Student: How does a binder cover a surface where oily and aromatic side chains sit among arginines and exposed backbone groups? The target is an Fe-S metabolism associated domain-containing protein from Dysgonomonas, possibly just one domain of it, and the binder is an 80-residue miniprotein.

Target sequence: MTLQEKQTEFIELFNSLESWTDRFQFLIDIGSGLDGLPEVMKCTLTQITSCNSRTFFYPSVFDGIVHIRGWSNSAIMSGLIAMLQMIFNGCQVDEIWEAKILNTIDFHLRTDLINNLTEQRKSGLLEMINRVIRL

Starting binder: MRFRNYPEGDEVMTEEEAKQFAEFLVAEGLLTREELEKADIIPLKKTADEQVIKVEAGDRVFKITVKGGVIRLKELKNEQ

The two are predicted to dock like this:
Amino acid sequence: MTLQEKQTEFIELFNSLESWTDRFQFLIDIGSGLDGLPEVMKCTLTQITSCNSRTFFYPSVFDGIVHIRGWSNSAIMSGLIAMLQMIFNGCQVDEIWEAKILNTIDFHLRTDLINNLTEQRKSGLLEMINRVIRL
Amino acid sequence: MRFRNYPEGDEVMTEEEAKQFAEFLVAEGLLTREELEKADIIPLKKTADEQVIKVEAGDRVFKITVKGGVIRLKELKNEQ
Repeated sequence: MTLQEKQTEFIELFNSLESWTDRFQFLIDIGSGLDGLPEVMKCTLTQITSCNSRTFFYPSVFDGIVHIRGWSNSAIMSGLIAMLQMIFNGCQVDEIWEAKILNTIDFHLRTDLINNLTEQRKSGLLEMINRVIRL
Repeated sequence: MRFRNYPEGDEVMTEEEAKQFAEFLVAEGLLTREELEKADIIPLKKTADEQVIKVEAGDRVFKITVKGGVIRLKELKNEQ
């Protein structure tokens, strides 16, 4: 699936949930399935500094393929990391460069997440998205 | 694990910093722990905003670039 197809699929799935209670529970559920992050990767280089929780996040590229890893002590931040994995993992890095140029990464607006997170969680999400688009 | 510090770049990278960057190879499944323990770790660059190492593990060579929370991993086909 392309990046844009994965983004659309996530938006449609998320928006099909009836209430913000269900939407946050969905994020918590997918966040509970995150693989652990080795302790050595929980460091200042990977830290998300705009949120109050202990949150570590990095996008990486190997052989043109994107891989998102992260960990947080916050259930909601863990869910946001897992959401980014659902959208970006396995994408060609060229797809991200194109989406940045065309300004087509907008799932956080089209799901209305930007208006339903606390300010520090919103800042953390935006910092994580910014790291992805700088790949 | 061996460290070969070169005088290139703005600053000298410590052994602990170089070890931390090399761990990205294990975290991403490109090397096993055992392979990393036998590897040569060679700092190439350290500036205020960019750090680069090379890791030689047997006949495989990797370059790790760390900048602004973004990790770029590349296997080099250095052959000669």

Tutor: It has to bury nonpolar surface while offering partners to the polar groups it takes out of water. The structures and outcomes here are all a model's predictions, with no experiment behind them. Each step changes the parent, meaning the best binder so far.

Student: What happens with Leu30Glu and Gly68Ala, both in binder loops?

Tutor: The design ranks far worse, and no reliable complex is predicted. In the parent, Leu30 rests against target Phe62, and the Gly68 backbone hydrogen-bonds to target Arg134. A carboxylate is a poor substitute for leucine beside an aromatic ring, and alanine may restrict the loop, so either could be responsible.

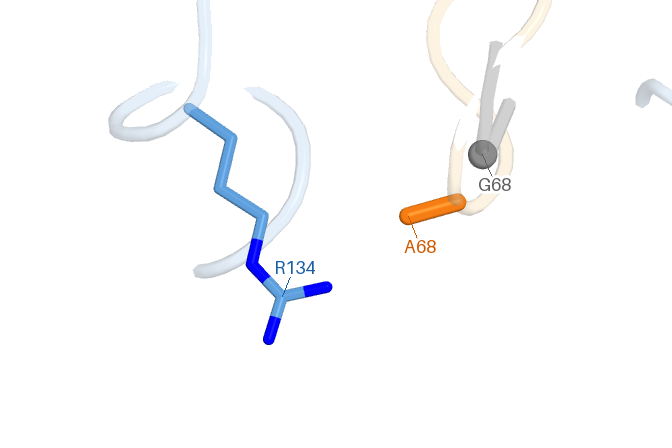
Gly68Ala is shown near target Arg134, with the old residue in gray, the new one in orange and the target in blue. In every panel, a dashed line is a polar contact in that particular model; the text counts only contacts that most of the models share.

Student: What about Phe21Ile with Phe24Asn, in the first helix?

Tutor: This also ranks far worse, without a dependable pose. The parent's Phe21 touches target Leu45, while Phe24 lies against target Met41, Thr46 and Tyr58. Removing both rings, one for a small polar amide, probably leaves this largely nonpolar patch poorly covered.

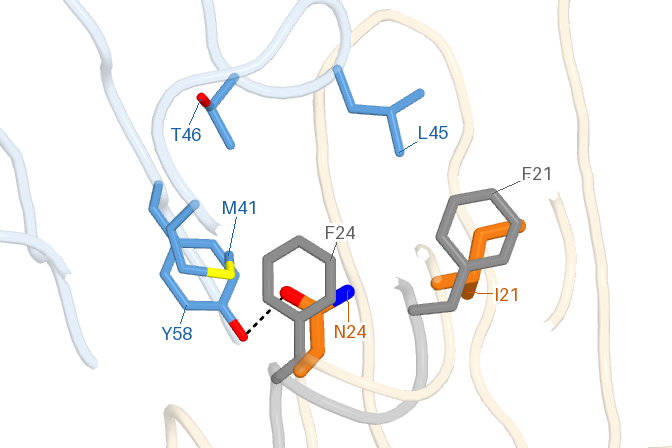
Phe21Ile and Phe24Asn are shown with target Met41, Leu45, Thr46 and Tyr58.

Student: And the loop changes Glu11Leu and Gly68Asn?

Tutor: They rank worse. Position 11 has no steady target contact either way, and Asn68 keeps the backbone bond to target Arg134. Nearby, however, binder Ile71 loses its backbone bonds to target Pro59 and Val61 and its packing against Ser60. That disturbed strand pairing may be the cost, though neither change can be singled out.

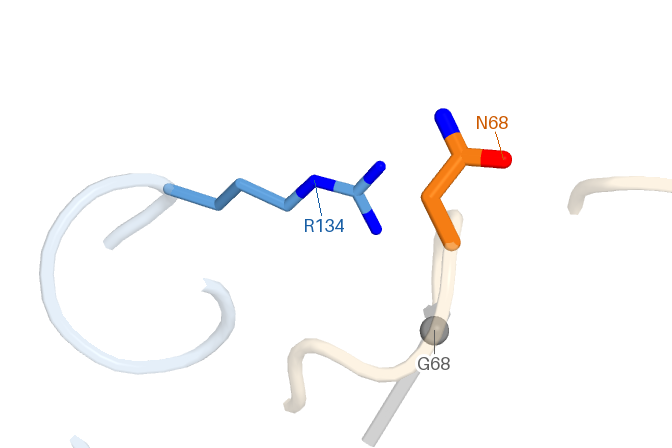
Gly68Asn is shown beside target Arg134.

Student: How does Gly68Glu fare alone?

Tutor: It ranks better and becomes the parent. Where glycine offers a backbone hydrogen bond to target Arg134, glutamate forms a salt bridge. Since nothing else changes, pairing its negative charge with that arginine is the likely benefit.

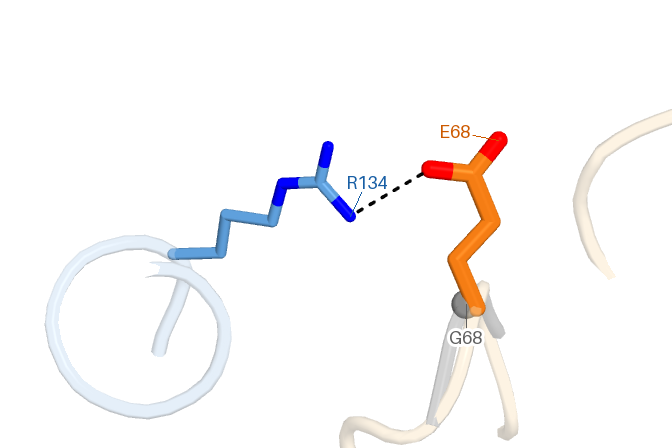
Gly68Glu is shown beside target Arg134.

Student: What do Ile71Val and Leu73Phe do in the fifth strand?

Tutor: They rank far worse, although both positions keep their backbone bonds. Val71 still touches target Tyr58 but loses isoleucine's contact with Ser60. Phe73 retains leucine's contact with target Phe62 and adds Ser60. Perhaps valine underfills its space or the ring fits awkwardly, but the contacts hardly explain so large a drop.

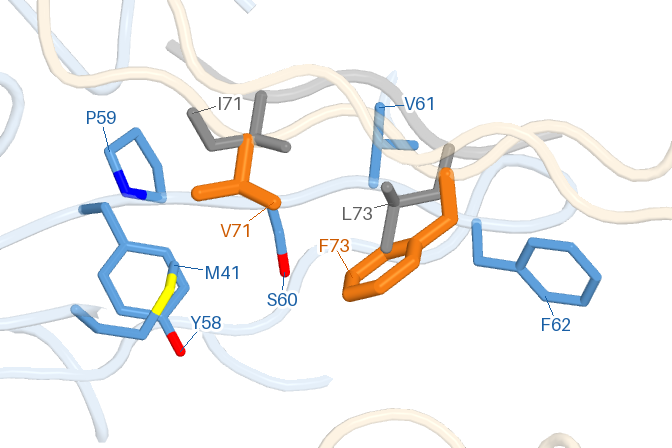
Ile71Val and Leu73Phe are shown with target Met41 and Tyr58 through Phe62.

Student: Suppose Phe21Tyr in the helix comes with Lys74Arg in the strand?

Tutor: That step ranks worse. Tyr21 meets target Leu45 as phenylalanine does, while Arg74 loses lysine's faint touch on target Phe62. The binder also shifts, costing Ala27 its bond to target Arg69, Glu28 its bond to target His67 and Leu30 its contact with target Phe62. New contacts, including a salt bridge from Glu28 to target Arg69, apparently do not compensate.

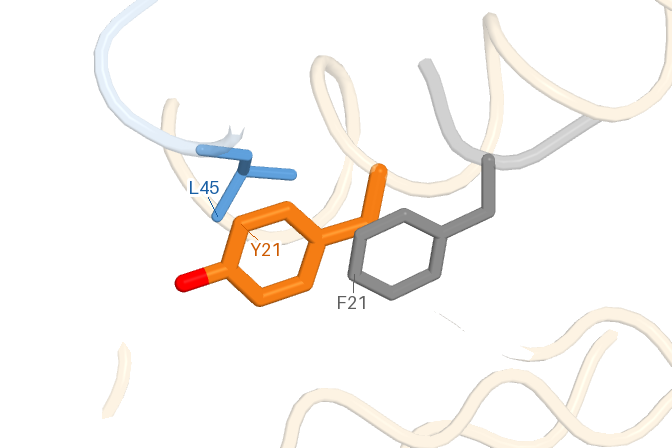
Phe21Tyr is shown next to target Leu45.

Student: What comes of Gln20Leu and Phe24Leu, a helical turn apart?

Tutor: The pair ranks far worse, and the binder cannot be placed with confidence. In the parent, Gln20 lies against target Cys43 and Leu45, and Phe24 spans target Met41, Thr46 and Tyr58. Leucine is oily but lacks the ring's breadth, which may matter, though Gln20Leu could contribute too.

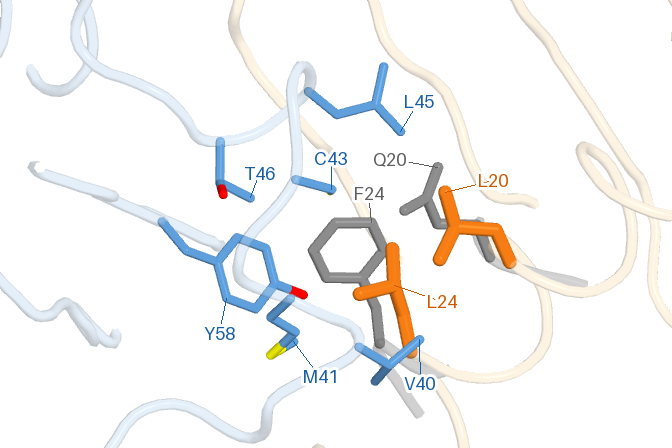
Gln20Leu and Phe24Leu are shown with target Val40, Met41, Cys43, Leu45, Thr46 and Tyr58.

Student: How about Pro7Gln in a loop and Arg60Lys in the fourth strand?

Tutor: Together they rank better, and both are carried forward. Neither position contacts the target steadily before or after, so the interface offers no explanation.

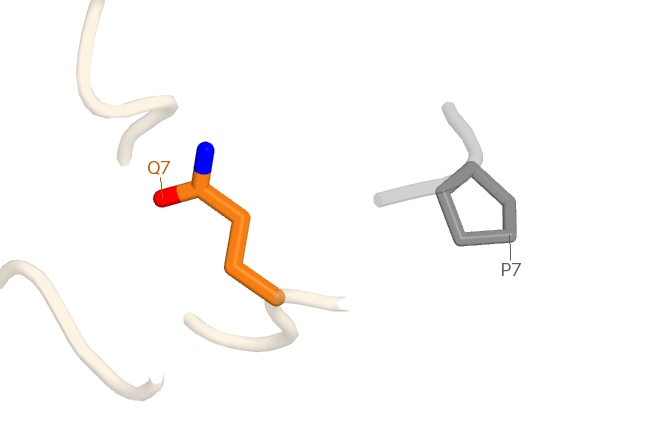
Pro7Gln is shown with the old binder laid onto the new pose and no target residue close enough to draw.

Student: What follows from Val70Ile and Arg72Phe in the fifth strand?

Tutor: The result ranks far worse. Val70 sits against target Arg131 and Leu135, whereas isoleucine keeps Arg131 and trades Leu135 for Pro59 and Arg134. Phe72 preserves the contact with target Val61 and reaches Leu135, but cannot make arginine's hydrogen bond to the backbone of target Arg134. Binder Glu28 also loses its bond to target Ser60. Extra nonpolar bulk seems a poor exchange for these polar links.

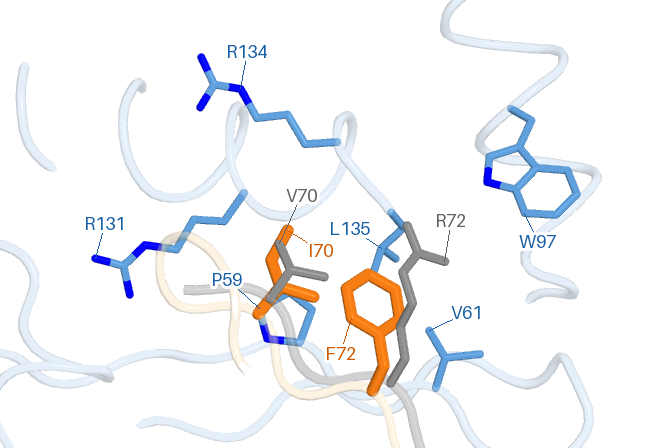
Val70Ile and Arg72Phe are shown with target Pro59, Val61, Trp97, Arg131, Arg134 and Leu135.

Student: And Glu23Ile in the helix, with Glu68Val in the loop?

Tutor: This design ranks far worse and has no trustworthy pose. The parent's Glu23 leans on target Val40, and Glu68 makes both a backbone bond and a salt bridge to target Arg134. Valine cannot supply the charge, and isoleucine's branching near the backbone is less favorable in a helix. Both are plausible costs.

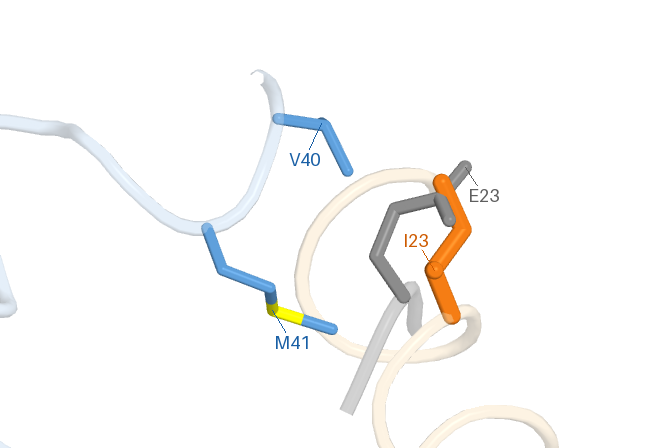
Glu23Ile is shown with target Val40 and Met41.

Student: Where do Glu68Arg and the nearby Ile71Leu leave the design?

Tutor: It ranks far worse than the parent. Arg68 keeps the backbone bond to target Arg134, but replaces the salt bridge with neighboring positive charges. Leu71 still touches target Tyr58, yet loses Ser60 and the backbone bonds to Pro59 and Val61. Repulsion and lost strand pairing could each hurt.

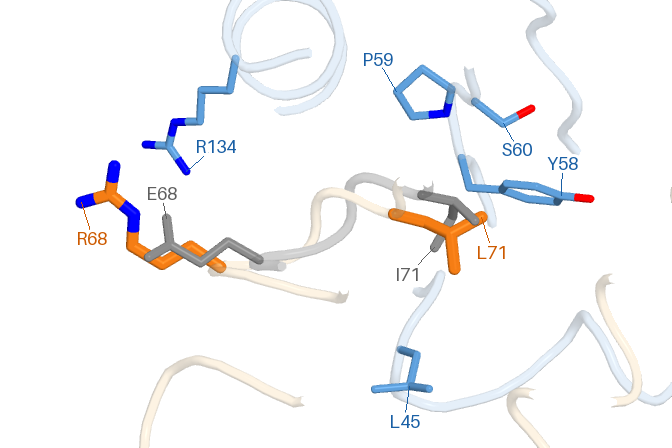
Glu68Arg and Ile71Leu are shown with target Leu45, Tyr58, Pro59, Ser60 and Arg134.

Student: What does Ile71Leu do by itself?

Tutor: It ranks far worse even alone. Isoleucine's packing and backbone bonds give way to glancing contacts with target Pro59, Ser60, Val61 and Leu135, and binder Glu28 loses its bond to Ser60. The two side chains have the same atoms, but isoleucine branches at the beta carbon, which suits a strand. Its shape probably helps seat the backbone against the target. This also means the previous step cannot tell us what Glu68Arg costs.

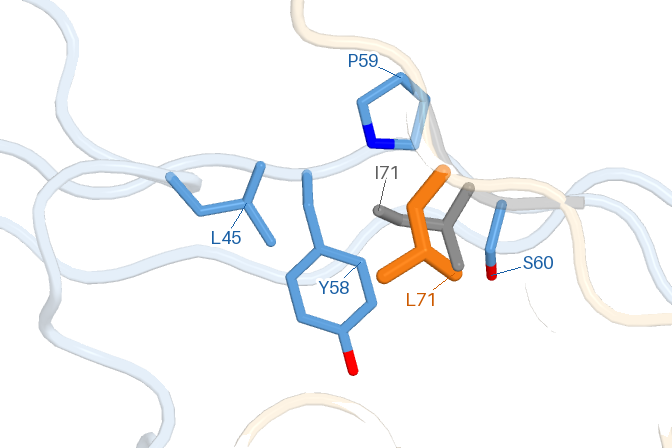
Ile71Leu is shown with target Leu45, Tyr58, Pro59 and Ser60.

Student: What if Phe24Leu is paired with Lys74Gly?

Tutor: That ranks far worse. Phe24 in this parent contacts target Met41, Leu45, Thr46 and Tyr58, while leucine only grazes Tyr58, and binder Ala27 loses target Met41. Position 74 brushes target Phe62 either way. Glycine may loosen the strand, but the lost packing, together with the earlier replacements of Phe24, points toward the missing ring.

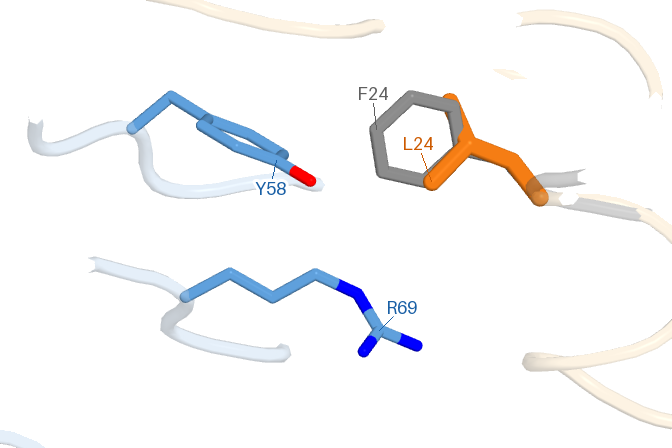
Phe24Leu is shown with target Tyr58 and Arg69, the old binder laid onto the new pose.

Student: How does Leu73Trp fare in the fifth strand?

Tutor: It ranks far worse, with no convincing complex. The parent's Leu73 pairs its backbone with target Val61 and packs against target Phe62. Tryptophan is probably too bulky for that arrangement.

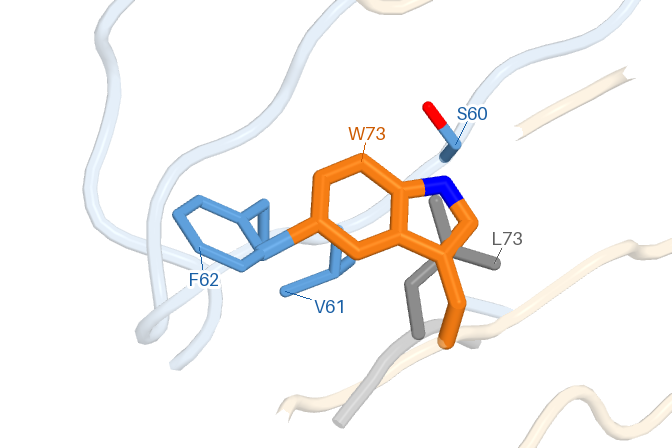
Leu73Trp is shown with target Ser60, Val61 and Phe62.

Student: How do Gln20Ile in the helix and Ile64Val in the fourth strand turn out?

Tutor: They rank better, giving a new parent. Gln20 hydrogen-bonds to the backbone of target Val40 and rests on Cys43, whereas Ile20 only skims Val40, Met41 and Cys43. Position 64 has no steady target contact in either form. The contacts do not account for the gain, but they suggest that glutamine's bond is dispensable.

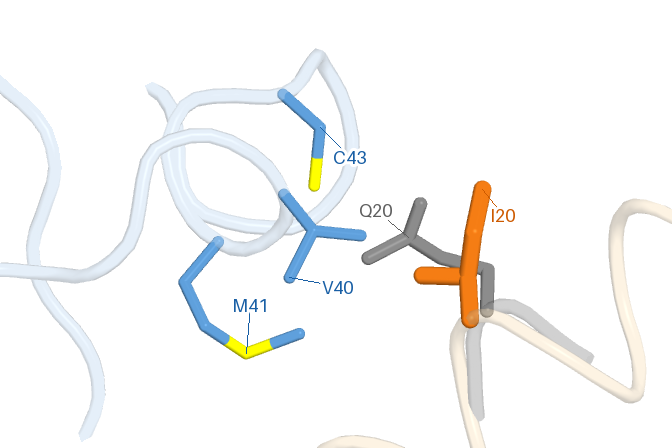
Gln20Ile is shown with target Val40, Met41 and Cys43.

Student: What about Glu23Phe and Glu28Asn in the first helix?

Tutor: They rank far worse. Phe23 keeps glutamate's contacts with target Val40 and Met41 and adds Pro38. Glu28, however, hydrogen-bonds to target Tyr58, Ser60 and His67, and the shorter, neutral asparagine retains only Ser60. Losing that network is the likelier cause, though the changes are not tested separately.

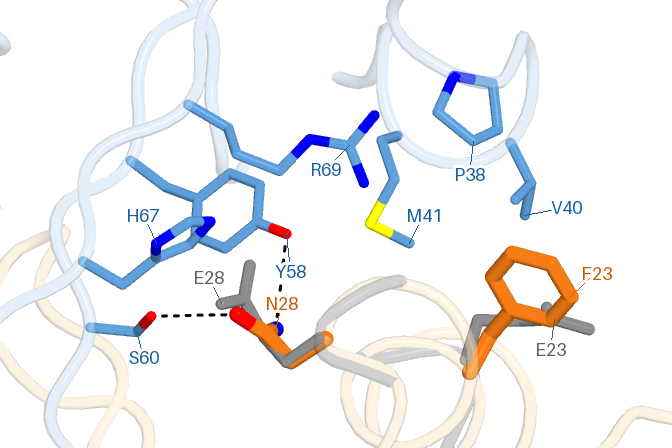
Glu23Phe and Glu28Asn are shown with target Pro38, Val40, Met41, Tyr58, Ser60, His67 and Arg69.

Student: And Phe21Ile in the helix with Glu75Arg in the fifth strand?

Tutor: This pair ranks better and joins the parent. Ile21 has only a light touch on target Leu45, where phenylalanine packs, and binder Phe24 loses Leu45 too. Arg75 lies against target Phe62 just as glutamate does. No new contact explains the gain, but tolerance of Ile21 suggests that Phe24Asn is the main problem in their earlier pairing.

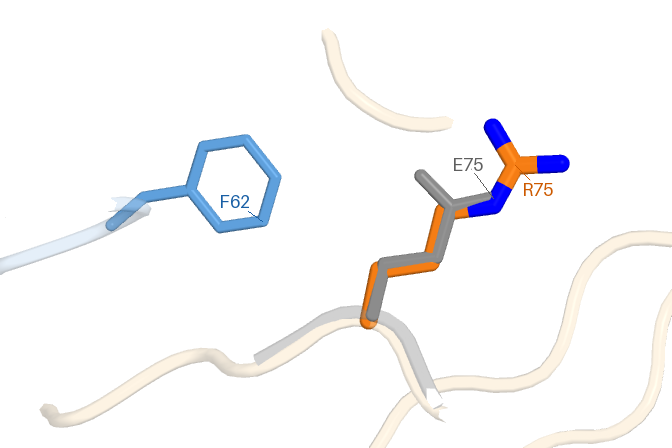
Glu75Arg is shown beside target Phe62.

Student: What does Gly69Val do in the loop before that strand?

Tutor: It ranks far worse. Glycine lightly touches target Leu45, Phe57, Tyr58, Pro59 and Arg131. Valine presses against Arg131, while binder Glu68 loses its backbone bond to target Arg134 and Glu28 its bond to target Ser60. The loop probably needs glycine's small size or backbone freedom.

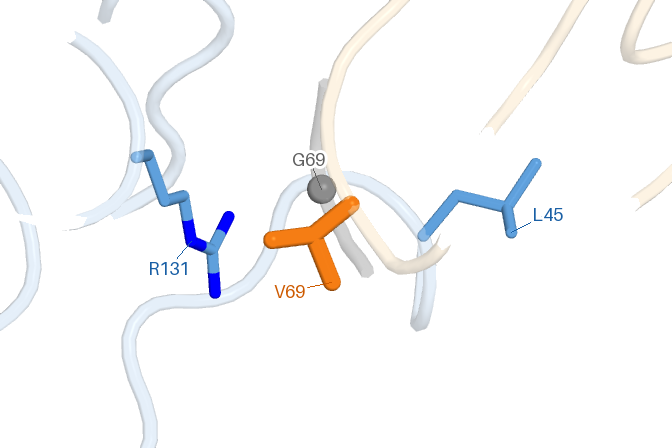
Gly69Val is shown with target Leu45 and Arg131.

Student: How do Phe24Tyr and Ile71Ser fare?

Tutor: They rank far worse, leaving the pose uncertain. In the parent, Phe24 and Ile71 both meet target Tyr58, and Ile71 pairs with the target strand. The changes put hydroxyl groups into this packing and shrink position 71, so unsatisfied polar groups or a cavity may be responsible.

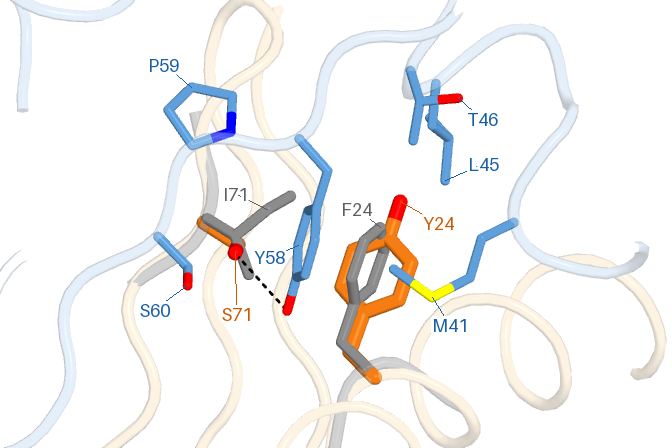
Phe24Tyr and Ile71Ser are shown with target Met41, Leu45, Thr46, Tyr58, Pro59 and Ser60.

Student: Which design is best overall?

Tutor: The one carrying Pro7Gln, Gln20Ile, Phe21Ile, Arg60Lys, Ile64Val, Gly68Glu and Glu75Arg. It ranks far better than the start, with a confidently predicted interface.

Its sequence: MRFRNYQEGDEVMTEEEAKIIAEFLVAEGLLTREELEKADIIPLKKTADEQVIKVEAGDKVFKVTVKEGVIRLKRLKNEQ

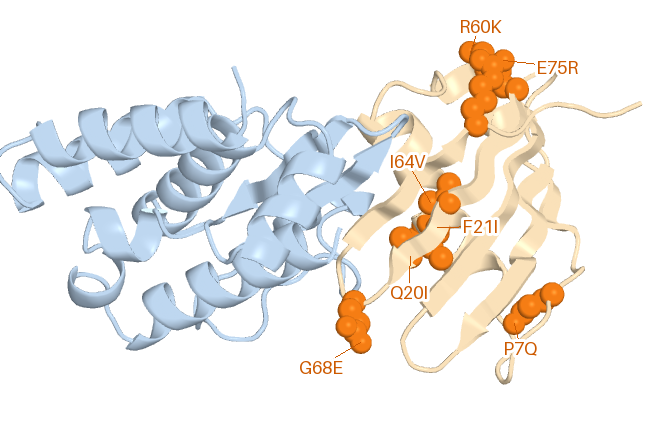
The whole final complex is shown with the target in pale blue, the binder in pale orange and side chains that differ from the start as orange spheres.

Student: What does this target want from a binder?

Tutor: The predictions favor a binder strand paired with target Pro59 and Val61, with isoleucine at 71 and leucine at 73, supported by Val70 and Arg72. Just before it, they favor glycine at 69 and glutamate at 68 facing target Arg134. On the helix, they favor Phe24 covering target Met41, Thr46 and Tyr58, and Glu28 reaching target Tyr58, Ser60 and His67. Binder Leu30 helps cover target Phe62, while positions 20 and 21 tolerate lighter contact.

The clearest things to avoid are leucine at 71, tryptophan at 73 and valine at 69, each tested alone. Paired changes also argue, less firmly, against a smaller or more polar residue at 24, a shorter one at 28, and giving up the polar links from 68 and 72 to target Arg134.